Reading the interface of a minibinder against a TonB C-terminal domain

The starting design is a 65-residue helical minibinder that lies across the strands and nearby loops of its target, a TonB C-terminal domain-containing protein from unclassified Acidobacteriota.

Target: MGGVVGGLPQAPPPPARVVRIGGQLVAPRKVRDVQPVYPDLAVQSRVSAVVILEARVDTRGHVKTVTVLKGHPLFDDAALAAVKQWRYQPLLLNGEPTEFILTVTVLFNLQNR

Starting binder: GDEDLEQMVKTMNDKDLEIIEAEAAFKKAAGLDPHQVEQLEPFIAFYKRHAKENPEEHAARMAAQ

The two are predicted to dock like this:
Amino acid sequence: MGGVVGGLPQAPPPPARVVRIGGQLVAPRKVRDVQPVYPDLAVQSRVSAVVILEARVDTRGHVKTVTVLKGHPLFDDAALAAVKQWRYQPLLLNGEPTEFILTVTVLFNLQNR
Amino acid sequence: GDEDLEQMVKTMNDKDLEIIEAEAAFKKAAGLDPHQVEQLEPFIAFYKRHAKENPEEHAARMAAQ
Repeated sequence: MGGVVGGLPQAPPPPARVVRIGGQLVAPRKVRDVQPVYPDLAVQSRVSAVVILEARVDTRGHVKTVTVLKGHPLFDDAALAAVKQWRYQPLLLNGEPTEFILTVTVLFNLQNR
Repeated sequence: GDEDLEQMVKTMNDKDLEIIEAEAAFKKAAGLDPHQVEQLEPFIAFYKRHAKENPEEHAARMAAQ
């Protein structure tokens, strides 16, 4: 005579857990680091710039998506191409692989290329 | 050189700098990407010095943002 017990509808899967690195979390080590290639047009035009990206790293440590927070038309593609190839150790929270977001600044300094 | 750094600064605002400072601080504390921290810290210092040495230009750039 009571209410329904155990008659649960099929629940949708919970959303993927995503944490922002910075603060008390132990940061994963980068295990594959690809340097951006200075674009030929930017070298020819003697242009230097700052590009700021936000990278989402999946539970296996692979860069899944990259968003441009501050871009430059000559450099965005080079920065994206490099950062999309990066790999990190997986982030483990209580033993659970977890997605994370981090900021990546790429300095395109012509004198240091 | 300073010419390249000036180009970078002139395309930035203080919000961009706050993002870069936060990135450098967490990477330094976590031991993540130390080579990038070595590049970011002198750049942050350059931005701040340039803003102090060119206060009217800096203020105009912030107002246009």

Binder helix 1 sits by target Ser48 and Val50, helix 2 crosses Ile52 and Thr105, and helix 3 reaches Leu107. All structures and outcomes here are computed, with none measured experimentally. Each mutant carries replacements in the binder and is compared with the reference, the best design so far.

What does Met12Trp + Ile20Phe do?

Result: Computed binding goes down sharply, and no reliable pose emerges. In the reference, loop residue Met12 rests on target Val50, and Ile20 in helix 2 on target Ile52 and Thr105. Aromatic rings may be too bulky here.

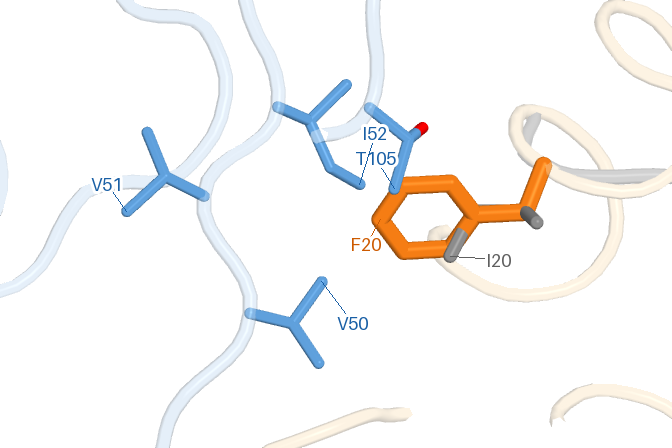
Ile20Phe overlaid on the reference pose near target Ile52 and Thr105, with the old side chain gray, the new orange and target residues blue. Here and below, any dashes link polar atoms that lie close in one sampled model; the text follows the consensus of the predictions, so the two can differ.

How does Ile20Thr + Glu23Met fare?

Result: It is predicted to destabilize the complex greatly, leaving the pose uncertain. Glu23 in helix 2 hydrogen-bonds to the side chain and backbone of target Thr105, which methionine cannot readily mimic. Threonine also offers less nonpolar surface than Ile20.

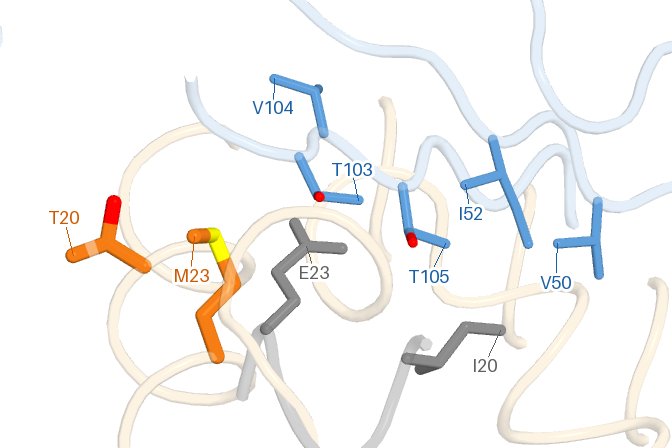
Ile20Thr + Glu23Met overlaid near target Ile52 and Thr105.

And Ile20Thr + Glu23Lys?

Result: The pair is expected to hurt badly, with no dependable placement. Lysine cannot accept Glu23's hydrogen bonds from target Thr105, though the shared Ile20Thr could explain both mutants.

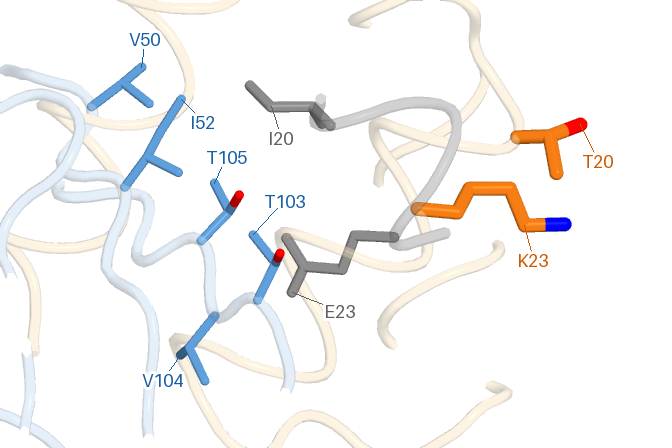
Ile20Thr + Glu23Lys overlaid near target Ile52 and Thr105.

What follows from Asp4Phe + Glu23Phe?

Result: This is computed to be highly unfavorable, and the pose is unresolved. Asp4 in helix 1 hydrogen-bonds to target Ser48 and the Gln111 backbone. Phenylalanine side chains can supply neither these bonds nor those of Glu23.

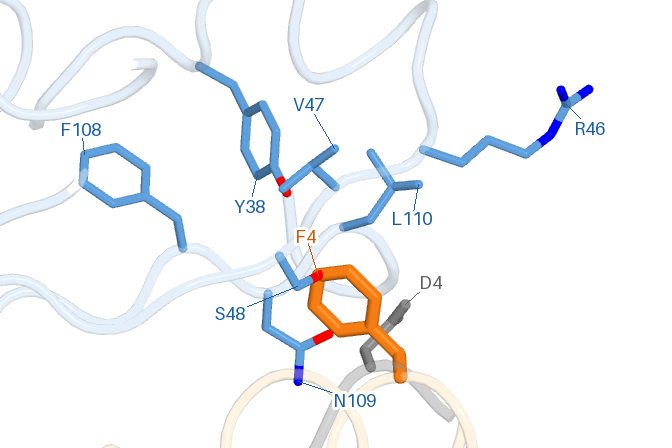
Asp4Phe overlaid near target Ser48 and Asn109.

What is the effect of Glu3Phe + Asp16Asn?

Result: Computed binding falls steeply, without a trustworthy pose. Glu3 in helix 1 has no steady partner, whereas Asp16 in helix 2 touches target Ile52 and forms a salt bridge with Lys70. Losing that charge pairing is the likelier cause.

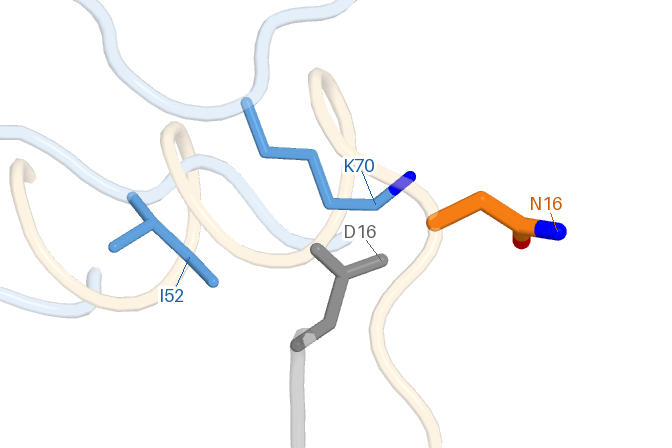
Asp16Asn overlaid near target Ile52 and Lys70.

How about Ile20Glu + Glu23Val?

Result: The mutant is predicted to destabilize the complex severely and cannot be placed reliably. It would put a charge against nonpolar target Ile52 and remove the carboxylate that bonds to Thr105, either of which could be costly.

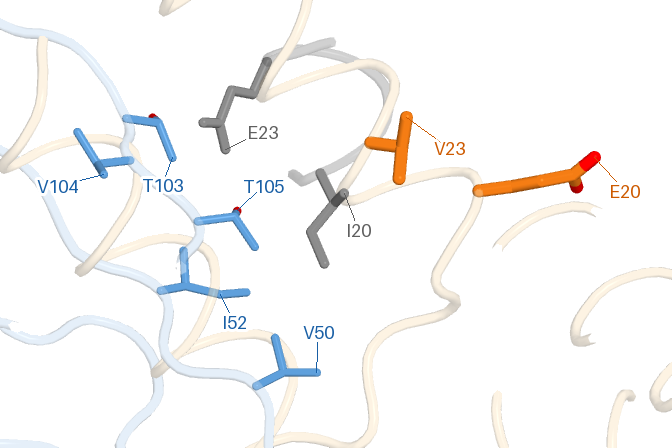
Ile20Glu + Glu23Val overlaid near target Ile52 and Thr105.

What happens with Gly1Ser + Asp4Glu?

Result: Computed binding goes down. Terminal Gly1 has a backbone hydrogen bond to target Gln111, while serine only grazes Asn109. Glu4 trades aspartate's bonds for contact with target Asn109 and Leu110, including a bond to the Leu110 backbone, apparently too little compensation.

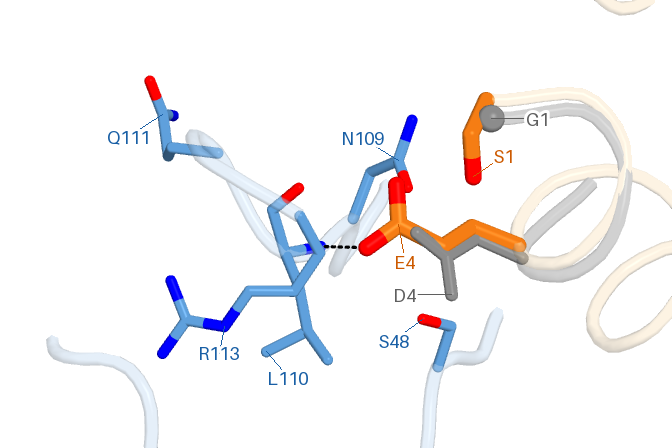
Gly1Ser + Asp4Glu near target Ser48, Asn109, Leu110 and Gln111.

Where does Met8Leu + Ala30Thr lead?

Result: It is expected to hurt greatly, and no convincing pose is found. Met8 in helix 1 nestles against target Ser48, Ala49, Val50 and Asn109, where branched leucine may fit poorly. Ala30 in helix 2 only brushes target Ala27, but could also contribute.

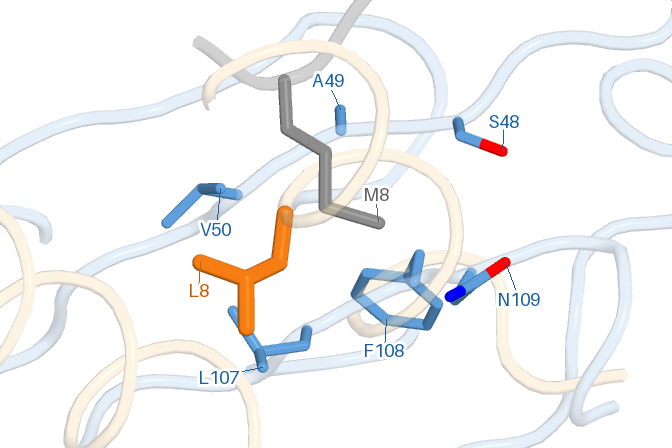
Met8Leu overlaid near target Ser48, Ala49, Val50 and Asn109.

What comes of Asp16Met + Leu32Arg?

Result: The pair is computed to be very unfavorable, with an uncertain pose. Methionine cannot keep the salt bridge to target Lys70. Loop residue Leu32 leans on target Arg29, which might repel an arginine.

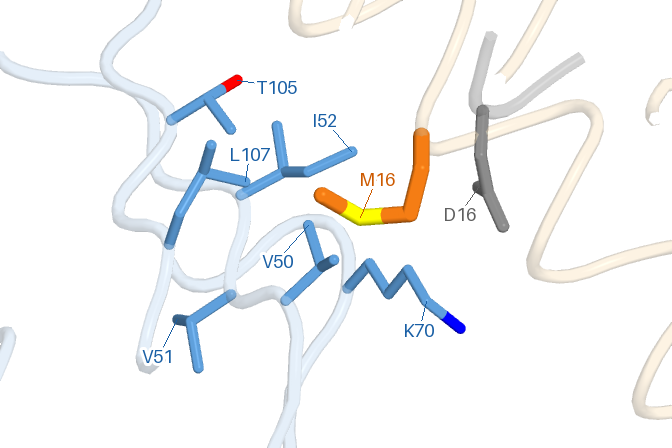
Asp16Met overlaid near target Ile52 and Lys70.

How does Asp4Glu + Thr11Asp compare?

Result: Computed binding is essentially unchanged, so the reference stays. Glu4 touches target Ser48 without aspartate's hydrogen bonds. In helix 1, Asp11 keeps threonine's bond to target Lys70, which uses the binder's backbone and so need not depend on the side chain.

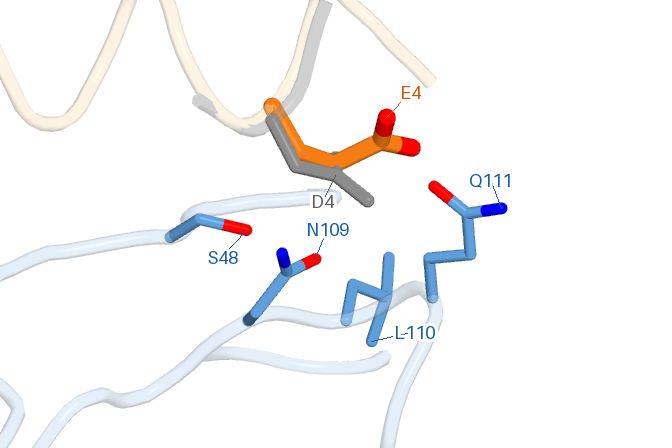
Asp4Glu near target Ser48 and Gln111.

What does Thr11Gln + Phe26Gln do?

Result: It is predicted to stabilize the complex and becomes the reference. Gln11 keeps the bond to target Lys70, adds one to the Ser48 backbone and touches Ala49. In helix 2, Phe26's packing on target Ile21 and Gly22 gives way to Gln26 bonding to the Leu25 backbone and touching Val26. Long amides seem suited to reaching exposed backbone, though neither replacement is tested alone.

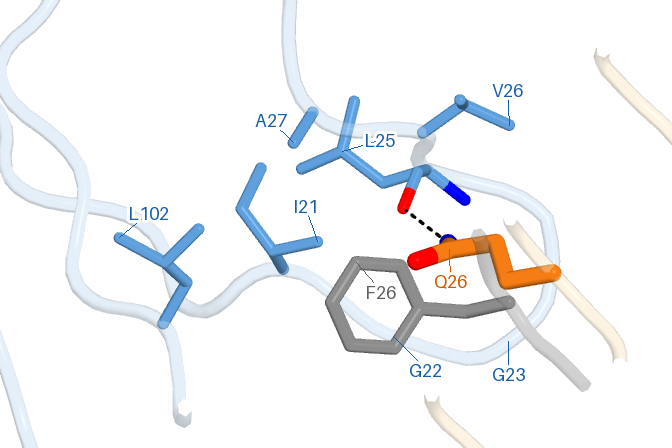
Phe26Gln near target Ile21, Gly22, Leu25 and Val26.

What about Asp16Asn + Gln36Arg?

Result: Computed binding drops far below the new reference, with no reliable pose. The charge facing target Lys70 is removed again, and arginine may disrupt the bond from Gln36 in helix 3 to the target Thr105 backbone.

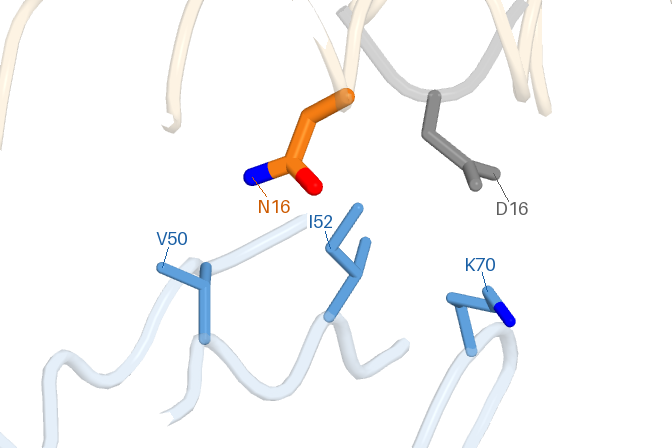
Asp16Asn near target Val50, Ile52 and Lys70.

How does Met8Trp + Glu23Tyr fare?

Result: It is expected to hurt severely, leaving the placement doubtful. Tryptophan may crowd Met8's site by target Val50, and tyrosine probably cannot reproduce Glu23's bonds to target Thr105.

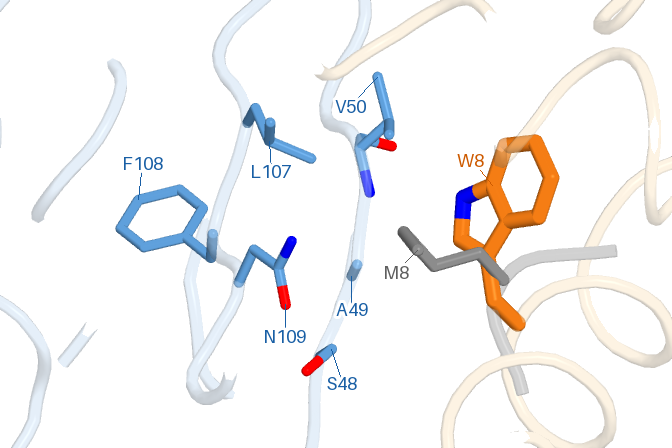
Met8Trp near target Ser48, Ala49, Val50 and Asn109.

What is the effect of Gln7Trp + Leu40Ile?

Result: This is computed to be strongly unfavorable. Gln7 in helix 1 bonds to the backbone of target Arg46 and Ser48, whereas tryptophan only skims Val47, Ser48 and His72. In helix 3, Leu40 rests on target Thr105 and Leu107, but isoleucine hardly reaches Thr105. Binder Asp4 also loses its bond to Ser48.

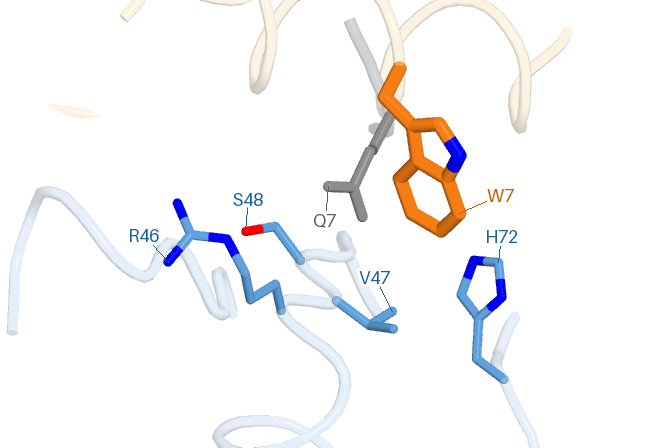
Gln7Trp near target Arg46, Val47, Ser48 and His72.

What happens with Asp16Leu + Glu23Arg?

Result: The mutant is predicted to destabilize the complex greatly, and its pose is unresolved. The carboxylates serving target Lys70 and Thr105 both disappear, and neither leucine nor arginine is a likely stand-in.

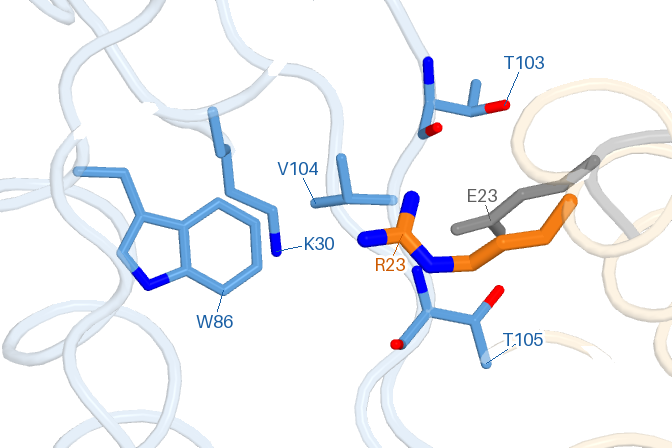
Glu23Arg overlaid near target Thr103, Val104 and Thr105.

And Gln7Tyr + Gly31Arg?

Result: Computed binding goes down. Tyr7 touches target Val47 and hydrogen-bonds to His72, but gives up glutamine's bonds to the target backbone, and binder Asp4 again lets go of target Ser48. Loop residue Gly31 grazes target Arg29, while Arg31 finds no steady partner. Aromatics at position 7 may unsettle neighboring contacts.

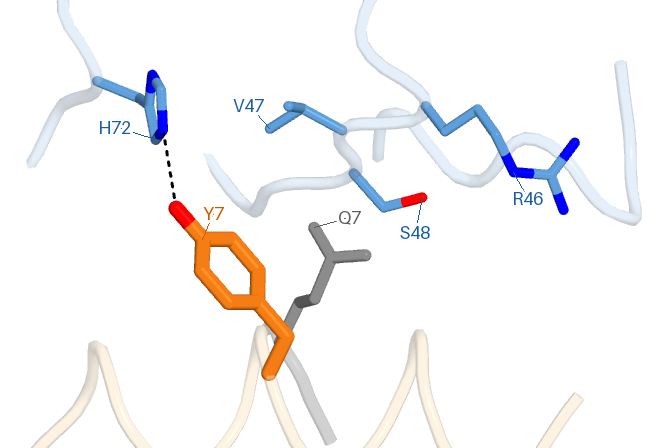
Gln7Tyr near target Arg46, Val47, Ser48 and His72.

What comes of Met8Glu + Leu32Asn?

Result: It is expected to hurt badly. Glu8 gains a salt bridge with target Lys70 and a bond to the Val50 backbone, but loses methionine's contact with Ser48 and Asn109. Asn32 still touches target Arg29. Binder Asp4 and Gln7 lose their bonds to target Gln111 and Arg46 respectively, suggesting that helix 1 shifts at a cost.

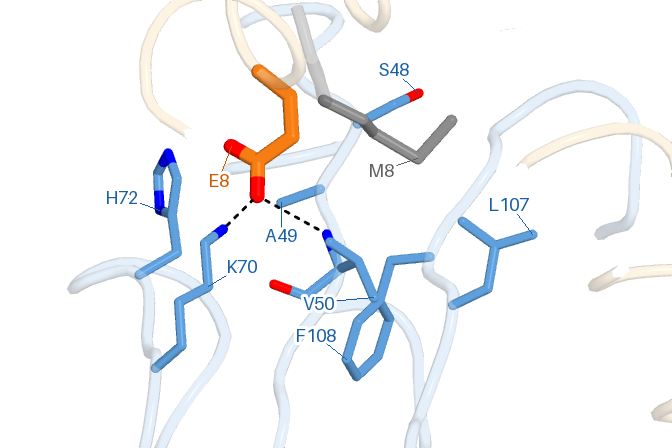
Met8Glu near target Ala49, Val50 and Lys70.

How does Asp4Glu + Asp33Glu compare?

Result: The pair is computed to be favorable and becomes the reference. Glu4 rests against target Ser48 and Gln111 without aspartate's hydrogen bonds. Loop residue Glu33 keeps the salt bridge to target Lys30 while escaping a close approach to the target's own Asp33, and binder Lys27 no longer crowds target Lys30. Reduced repulsion may explain the gain, since earlier mutants containing Asp4Glu bring none, but neither replacement is isolated.

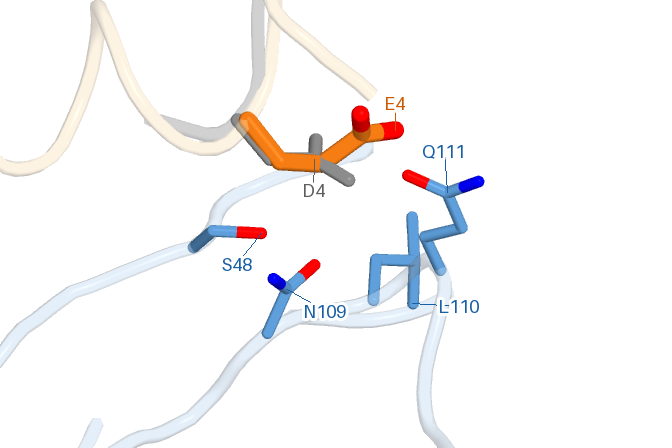
Asp4Glu near target Ser48, Asn109 and Gln111.

The best design overall carries Asp4Glu + Thr11Gln + Phe26Gln + Asp33Glu. Its computed binding is far above the starting design's, with a confidently modelled interface.

Final binder: GDEELEQMVKQMNDKDLEIIEAEAAQKKAAGLEPHQVEQLEPFIAFYKRHAKENPEEHAARMAAQ

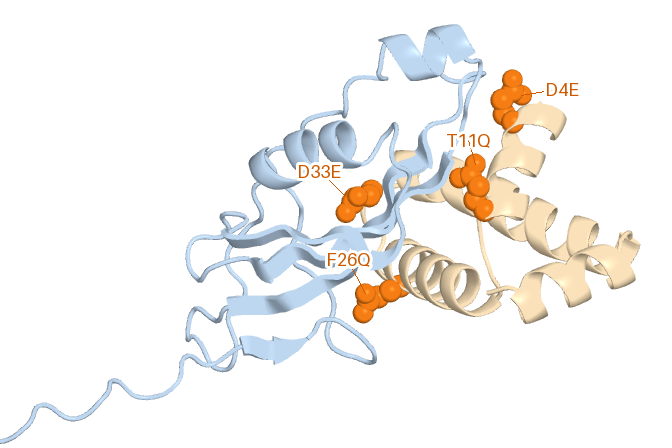
The whole final complex, with the target pale blue, the binder pale orange and side chains differing from the start as orange spheres.

The predictions favor a nonpolar center of modest bulk: binder Met8, Met12 and Phe43 on target Val50, Ile20 on Ile52, and Leu40 on Leu107. They favor binder acids at 16 for target Lys70, at 23 for Thr105, and at 33 for Lys30, where glutamate avoids a nearby like charge. Binder glutamines at 7, 11, 26 and 36 bond to the target backbone, and position 4 accommodates either acid.

Because replacements come in pairs, each position's role remains an inference. Still, the predictions argue against aromatics at binder positions 7, 8, 12 and 20, polar side chains at 8 or 20, and removing the acids at 16 and 23. A new salt bridge or hydrogen bond need not help when established contacts are lost with it.